The target is a DUF5753 domain-containing protein from Thermomonosporaceae.

Target sequence: MGSLRPMKDRMRRRLLRWRTRWGRATAVRHLDLLATAAQAKGYRCVKLYRTEEYPHWLPMLWVFAFGPEHHVRVAVRVRATPGGTWAYYDAARGRFGYLAPCGDVTHAIGQVDALLKHRMFPSTW

Starting minibinder sequence: FADLSEDLLEFLIEETTDEVARAQRTIAELAANGPDDEDEDDIDWYADFVDFNKYILRGLRRALREKRAAQ

The two are predicted to dock like this:
């Protein structure tokens, strides 16, 4: 009587990881939408997802805010989520970096904006 | 990277180096405690993140050297 629940959970997680790996075009599209929204708010981006330059790694986006004395950055990736959907994550925080579903770019850029402002002005509340 | 200012390149090298170090410590902590399935997924994602950032650091450092040599 092996536990079937841990095996099904492991298979489900492997499927999500496989979807993320094989869904590069979808991931790139979602990051590009976020980059467009970030640029509309005045942030600069570095797009780390062109296959010719970055063929071996999951796509990543850098979003910057520049200050007079220092700069701040958020690194964003996307991951496949249950239900055939995708979500934006803070790339530096693993599963705890969840930001927003990819279908909600307005919420995602709000999360990124909040992180950048907090890093730039940590004493501002 | 060749169009980034020297100041921005220095920031990116420092920030990316710090991110790699933090991610490597997190991987080591997850691995040391006999990771569960969720921790193993995180190790995989952090490993990709570390490997990618190390590749990016090589490019940033090259761009900074070239910018300094051109002055």
């Amino acid at each position: 009587m092996g536990s079937l629940r841990p095996m099904k959970d492991r298979m489900r997680r492997r499927l999500l990881r496989w979807r993320t790996r094989w869904g590069r075009a979808t991931a790139v599209r979602h990051l590009d939408l976020l980059a467009t929204a970030a640029q509309a708010k005045g942030y600069r981006c570095v797009k780390l997802y062109r296959t010719e330059e970055y063929p071996h790694w999951l796509p990543m986006l850098w979003v910057f805010a520049f200050g007079p004395e220092h700069h701040v950055r958020v690194a964003v990736r996307v991951r496949a989520t249950p239900g055939g959907t995708w979500a934006y994550y803070d790339a530096a925080r693993g599963r705890f970096g969840y930001l927003a579903p990819c279908g909600d770019v307005t919420h995602a850029i709000g999360q990124v904006d909040a992180l950048l402002k907090h890093r730039m002005f940590p004493s501002t509340w | 990277f060749a169009d980034l200012s020297e100041d921005l390149l220095e920031f990116l090298i420092e920030e990316t180096t710090d991110e790699v170090a933090r991610a490597q410590r997190t991987i080591a902590e997850l691995a040391a405690n006999g990771p569960d399935d969720e921790d193993e997924d995180d190790i995989d994602w952090y490993a990709d993140f570390v490997d990618f950032n190390k590749y990016i650091l090589r490019g940033l450092r090259r761009a900074l050297r070239e910018k300094r040599a051109a002055q």

All structures and outcomes here are computed predictions, and none has been tested by experiment.

## Candidate 1: D44F

The starting design is the first template. Its D44, on helix 2, rests against target R17. Swapping it for phenylalanine gives a predicted gain in affinity.

F44 keeps the contact with target R17 and also reaches R21. An aromatic ring can lie along arginine's carbon chain or flat charged head, which probably suits this site better than a short acid. D44F is carried into the template.

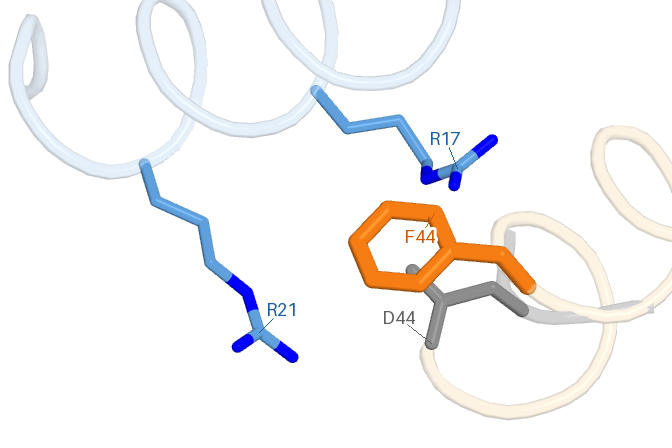
D44F beside target R17 and R21, with the old side chain gray, the new one orange and target residues blue. These views use one predicted model apiece and draw its polar contacts as dashes; the text follows the consensus of the predictions, so the two can differ.

## Candidate 2: F52A

Binder F52, on helix 2, nestles among target L48, Y54, W57 and M60. With alanine here, the modelled outcome is essentially no change in binding.

A52 touches target Y54 and H56. Binder D48 trades its contacts with target L58 for a hydrogen bond to H56, and binder F1 reaches target E53. These adjustments may offset the missing ring. The template keeps F52.

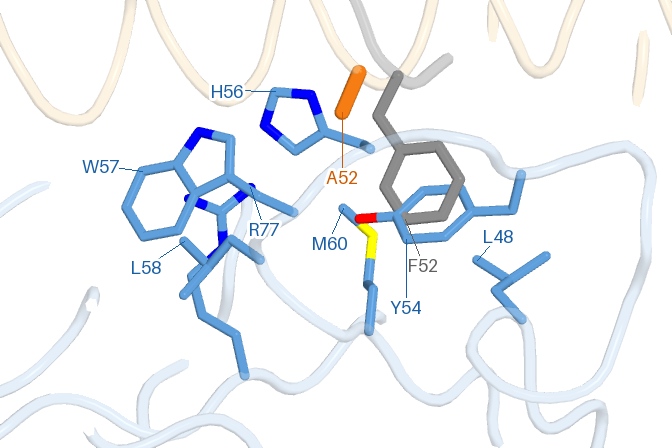
F52A with target L48, Y54, H56, W57 and M60.

## Candidate 3: D7L

On helix 1, binder D7 hydrogen bonds to target H71. The predicted interaction is largely unaffected by a swap to leucine.

L7 makes no lasting contact with the target, suggesting that the hydrogen bond contributes little. D7 stays.

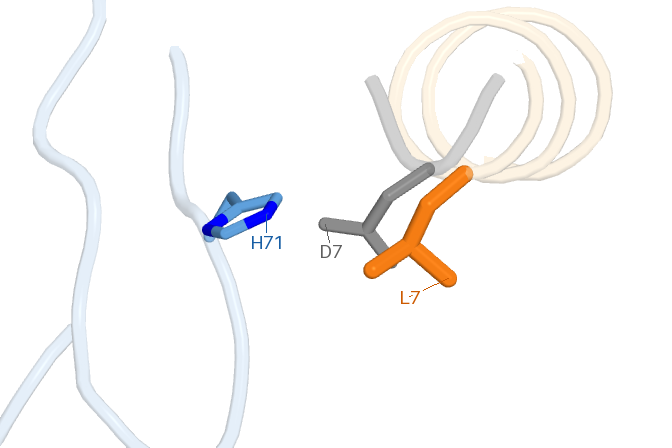
D7L with target H71.

## Candidate 4: L8H

Binder L8, on helix 1, leans on target F66. Carrying L8H, the binder is expected to bind about as well as the template.

H8 touches target F66 and H71. Elsewhere, contacts form with target W57 and W62, while binder F11 and L12 leave target F64. Gains and losses plausibly cancel, and the swap is set aside.

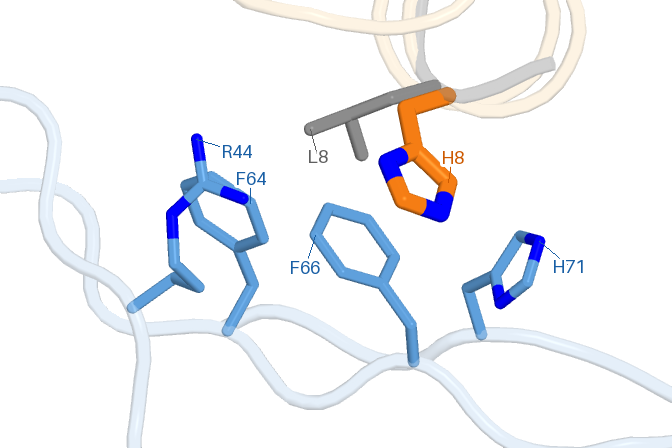
L8H with target F64, F66 and H71.

## Candidate 5: D37E

Binder D37, on helix 2, forms salt bridges with target R10 and R13. Lengthening it to glutamate makes no real difference to predicted affinity.

E37 pairs only with target R10, so keeping an acid nearby may matter more than its exact pairing. The template retains D37.

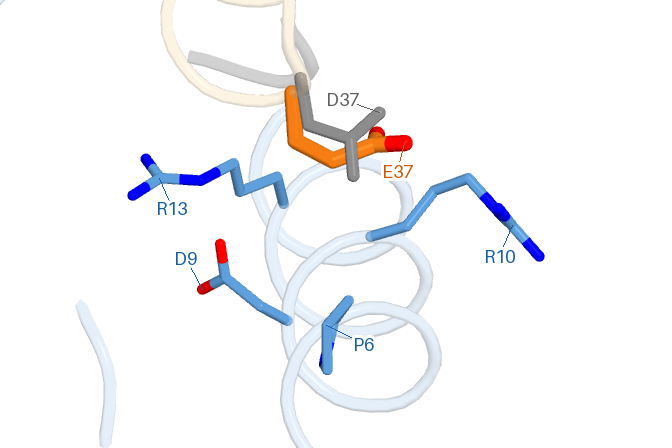
D37E with target R10 and R13.

## Candidate 6: D39N

Binder D39, on helix 2, forms a salt bridge with target R95. When neutral asparagine replaces it, computed binding stays level.

N39 only grazes target R95, and binder E38 loses contacts with that arginine too. The salt bridge appears dispensable, perhaps because binder D42 also pairs with it. The swap is not adopted.

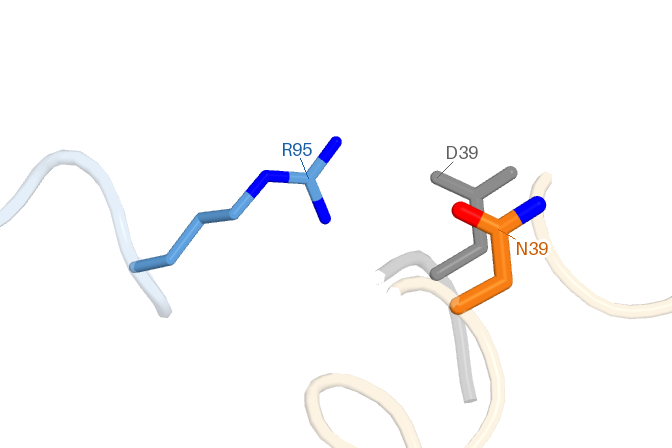
D39N with target R95.

## Candidate 7: L8I

Binder L8, the neighbour of target F66, now becomes its isomer, isoleucine. The modelled interaction is much the same.

I8 still meets target F66, and binder D3 gains a salt bridge to target R44. With histidine also accepted, this position seems undemanding. L8 remains.

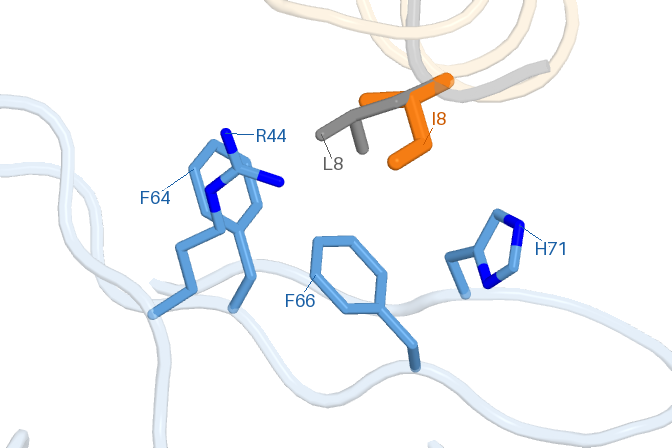
L8I with target R44 and F66.

## Candidate 8: E19F

On helix 1, binder E19 forms a salt bridge with target R73. With phenylalanine here, the binder is predicted to bind less well than the template.

F19 lies against target R73 and A92, while helix 2 loses contacts along the target's R93 to R95 loop. The ring apparently cannot replace the charge pair: an acid-to-aromatic swap that suits one arginine site need not suit another. E19 stays.

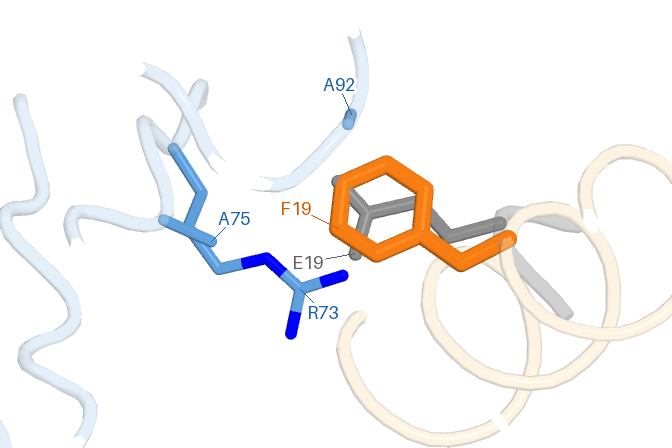
E19F with target R73, A75 and A92.

## Candidate 9: F52R

This swap puts arginine where binder F52 meets target L48, Y54, W57 and M60. The prediction is a loss in affinity.

R52 hydrogen bonds to the backbone of target L48 and L58 and touches L48 and W57, but not Y54 or M60. Binder D48 also loses hold of target L58. The new bonds probably fail to repay the cost of placing a charge in a hydrophobic patch. F52 is retained.

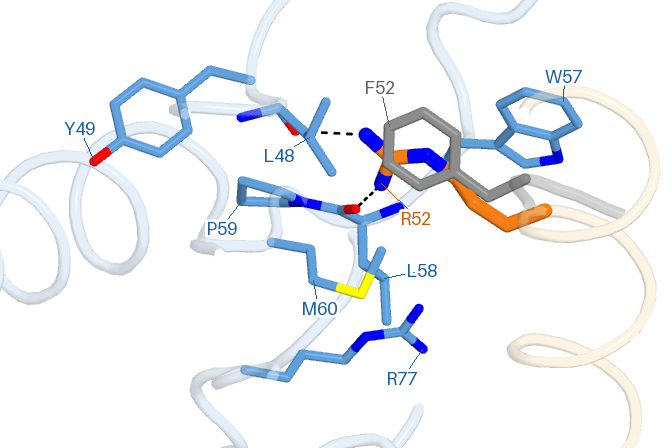
F52R with target L48, W57, L58 and M60.

## Candidate 10: F52V

Valine, small and nonpolar, replaces binder F52 in the same hydrophobic patch. The computed result is a decline in binding.

V52 reaches only target W57, and binder D48 loses its hydrogen bond to target L58. Size alone cannot explain this, since the smaller alanine is tolerated. Valine may fare worse because it brings none of that variant's compensating contacts. The template is unchanged.

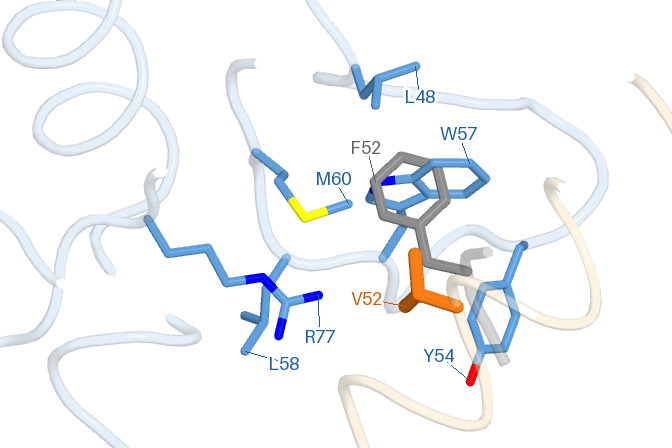
F52V with target L48, Y54, W57 and M60.

## Candidate 11: W45S

Binder W45, on helix 2, spans target R17, T20, L58 and R79. With serine in its place, the predicted interaction suffers.

S45 merely brushes target R77 and R79, and several binder contacts with the target's R93 to R95 loop disappear. The broad indole ring likely both fills this space and steadies its neighbours. W45 stays.

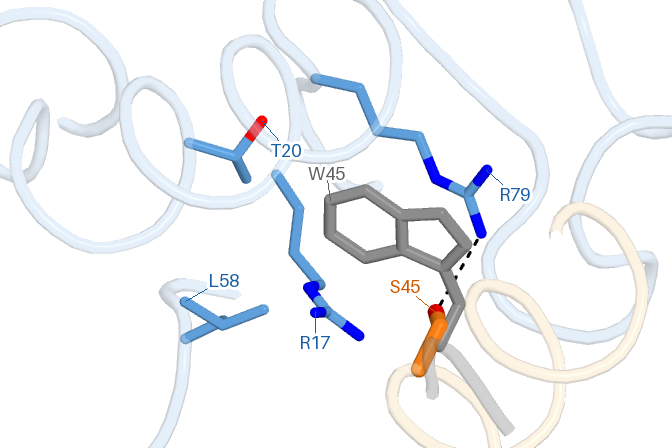
W45S with target R17, T20, L58 and R79.

## Candidate 12: D48I

Binder D48, on helix 2, pairs with target R77 and hydrogen bonds to the backbone of target L58. Carrying isoleucine, the binder roughly matches the template in modelled binding.

I48 loses both polar links but still touches target L58. A new salt bridge from binder D41 to target R79 may compensate. The template keeps D48.

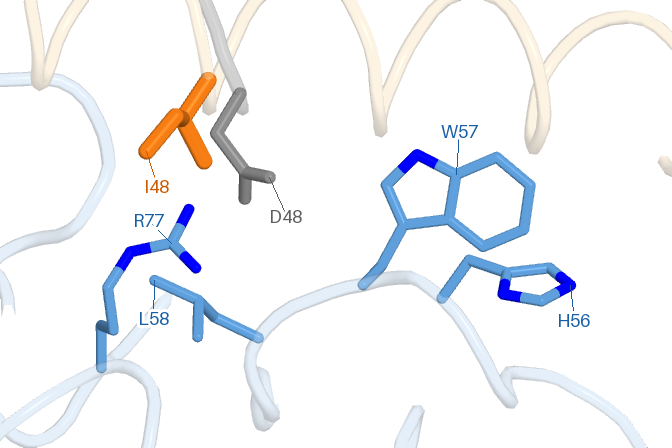
D48I with target L58 and R77.

## Candidate 13: D39E

Binder D39, the partner of target R95, is lengthened with its charge intact. No real shift in affinity is predicted.

E39 scarcely reaches target R95. As with asparagine, the salt bridge goes without evident cost, again suggesting a minor role. D39 remains.

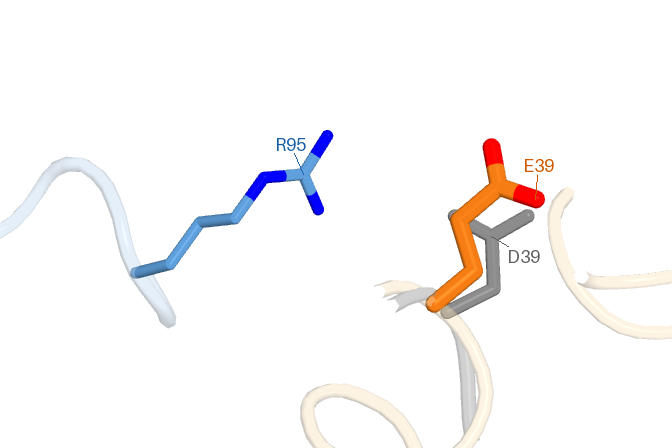
D39E with target R95.

## Candidate 14: Y55L

Binder Y55, on helix 2, sits against target Y54 and W57 and hydrogen bonds to the backbone of target E53. A swap to leucine leaves computed binding about the same.

L55 keeps both aromatic neighbours without the hydrogen bond, so nonpolar contact is probably enough here. The swap is not carried forward.

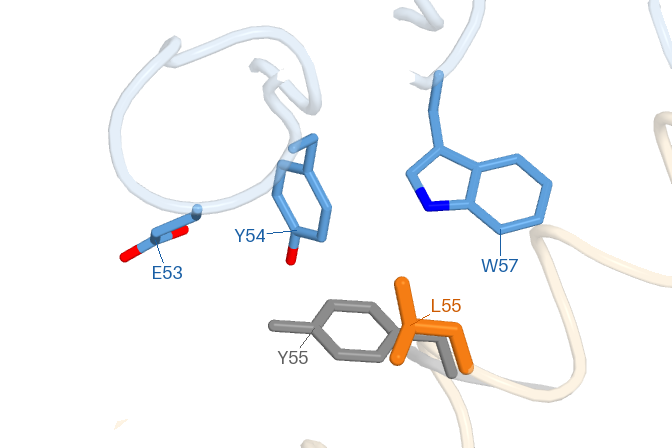
Y55L with target E53, Y54 and W57.

## Candidate 15: D41K

Binder D41, on helix 2, touches target R13 and forms a salt bridge with target R17. When lysine reverses its charge, the modelled interaction weakens.

K41 touches target L16 instead, and binder D37 separates from target R10. Repulsion from the arginine-rich target helix is the likely cause, and a new salt bridge from binder D42 to target R79 does not make up for the losses. D41 stays.

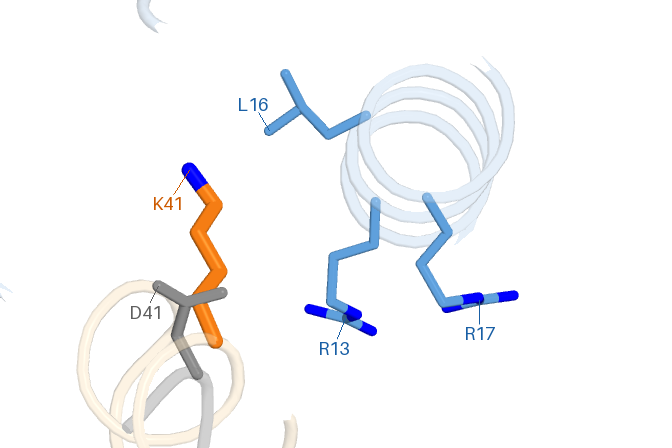
D41K with target R13, L16 and R17.

## Candidate 16: L12F

On helix 1, binder L12 contacts target W62 and F64. Carrying L12F, the binder is predicted to bind better than the template.

F12 keeps both partners and adds target V46 and R73, although binder F11 loses touch with target F64. The larger ring probably covers the target's strands more fully. L12F joins the template.

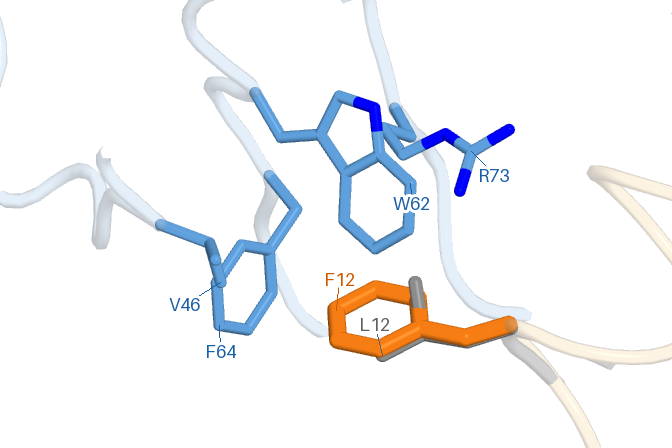
L12F with target V46, W62, F64 and R73.

## The final design

The best design overall is D44F+L12F, whose predicted binding is far better than that of the start and whose interface is modelled with confidence.

Final sequence: FADLSEDLLEFFIEETTDEVARAQRTIAELAANGPDDEDEDDIFWYADFVDFNKYILRGLRRALREKRAAQ

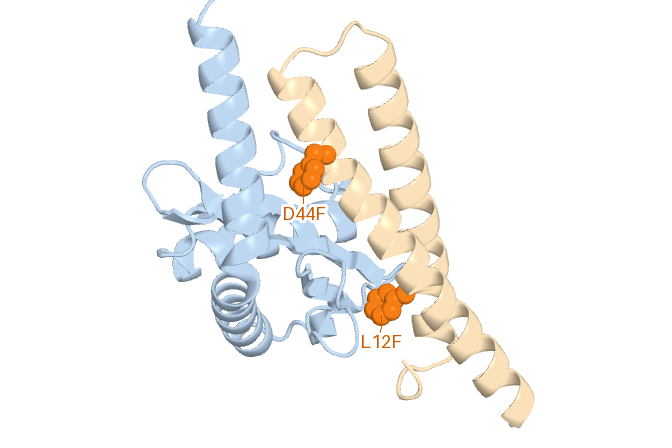
The final complex, with the target pale blue, the binder pale orange and the D44F+L12F side chains as orange spheres.

## What this target wants

The predictions favor a binder that combines aromatic rings with well-placed acids. Phenylalanine suits binder position 12, over target W62 and F64, and position 44, against target R17 and R21. Tryptophan at binder position 45 spans the surface between target R17 and R79. Phenylalanine at binder position 52 covers the patch around target W57, though alanine is tolerated. Acids are preferred at binder positions 19 and 41, facing target R73 and R17.

Binder positions 7, 8, 37, 39, 48 and 55 accept the individual swaps tried, so a modelled hydrogen bond or salt bridge is not necessarily an important one. The predictions argue against a positive charge at 41 or 52, valine at 52, shrinking W45 to serine, and trading the E19 salt bridge for a ring.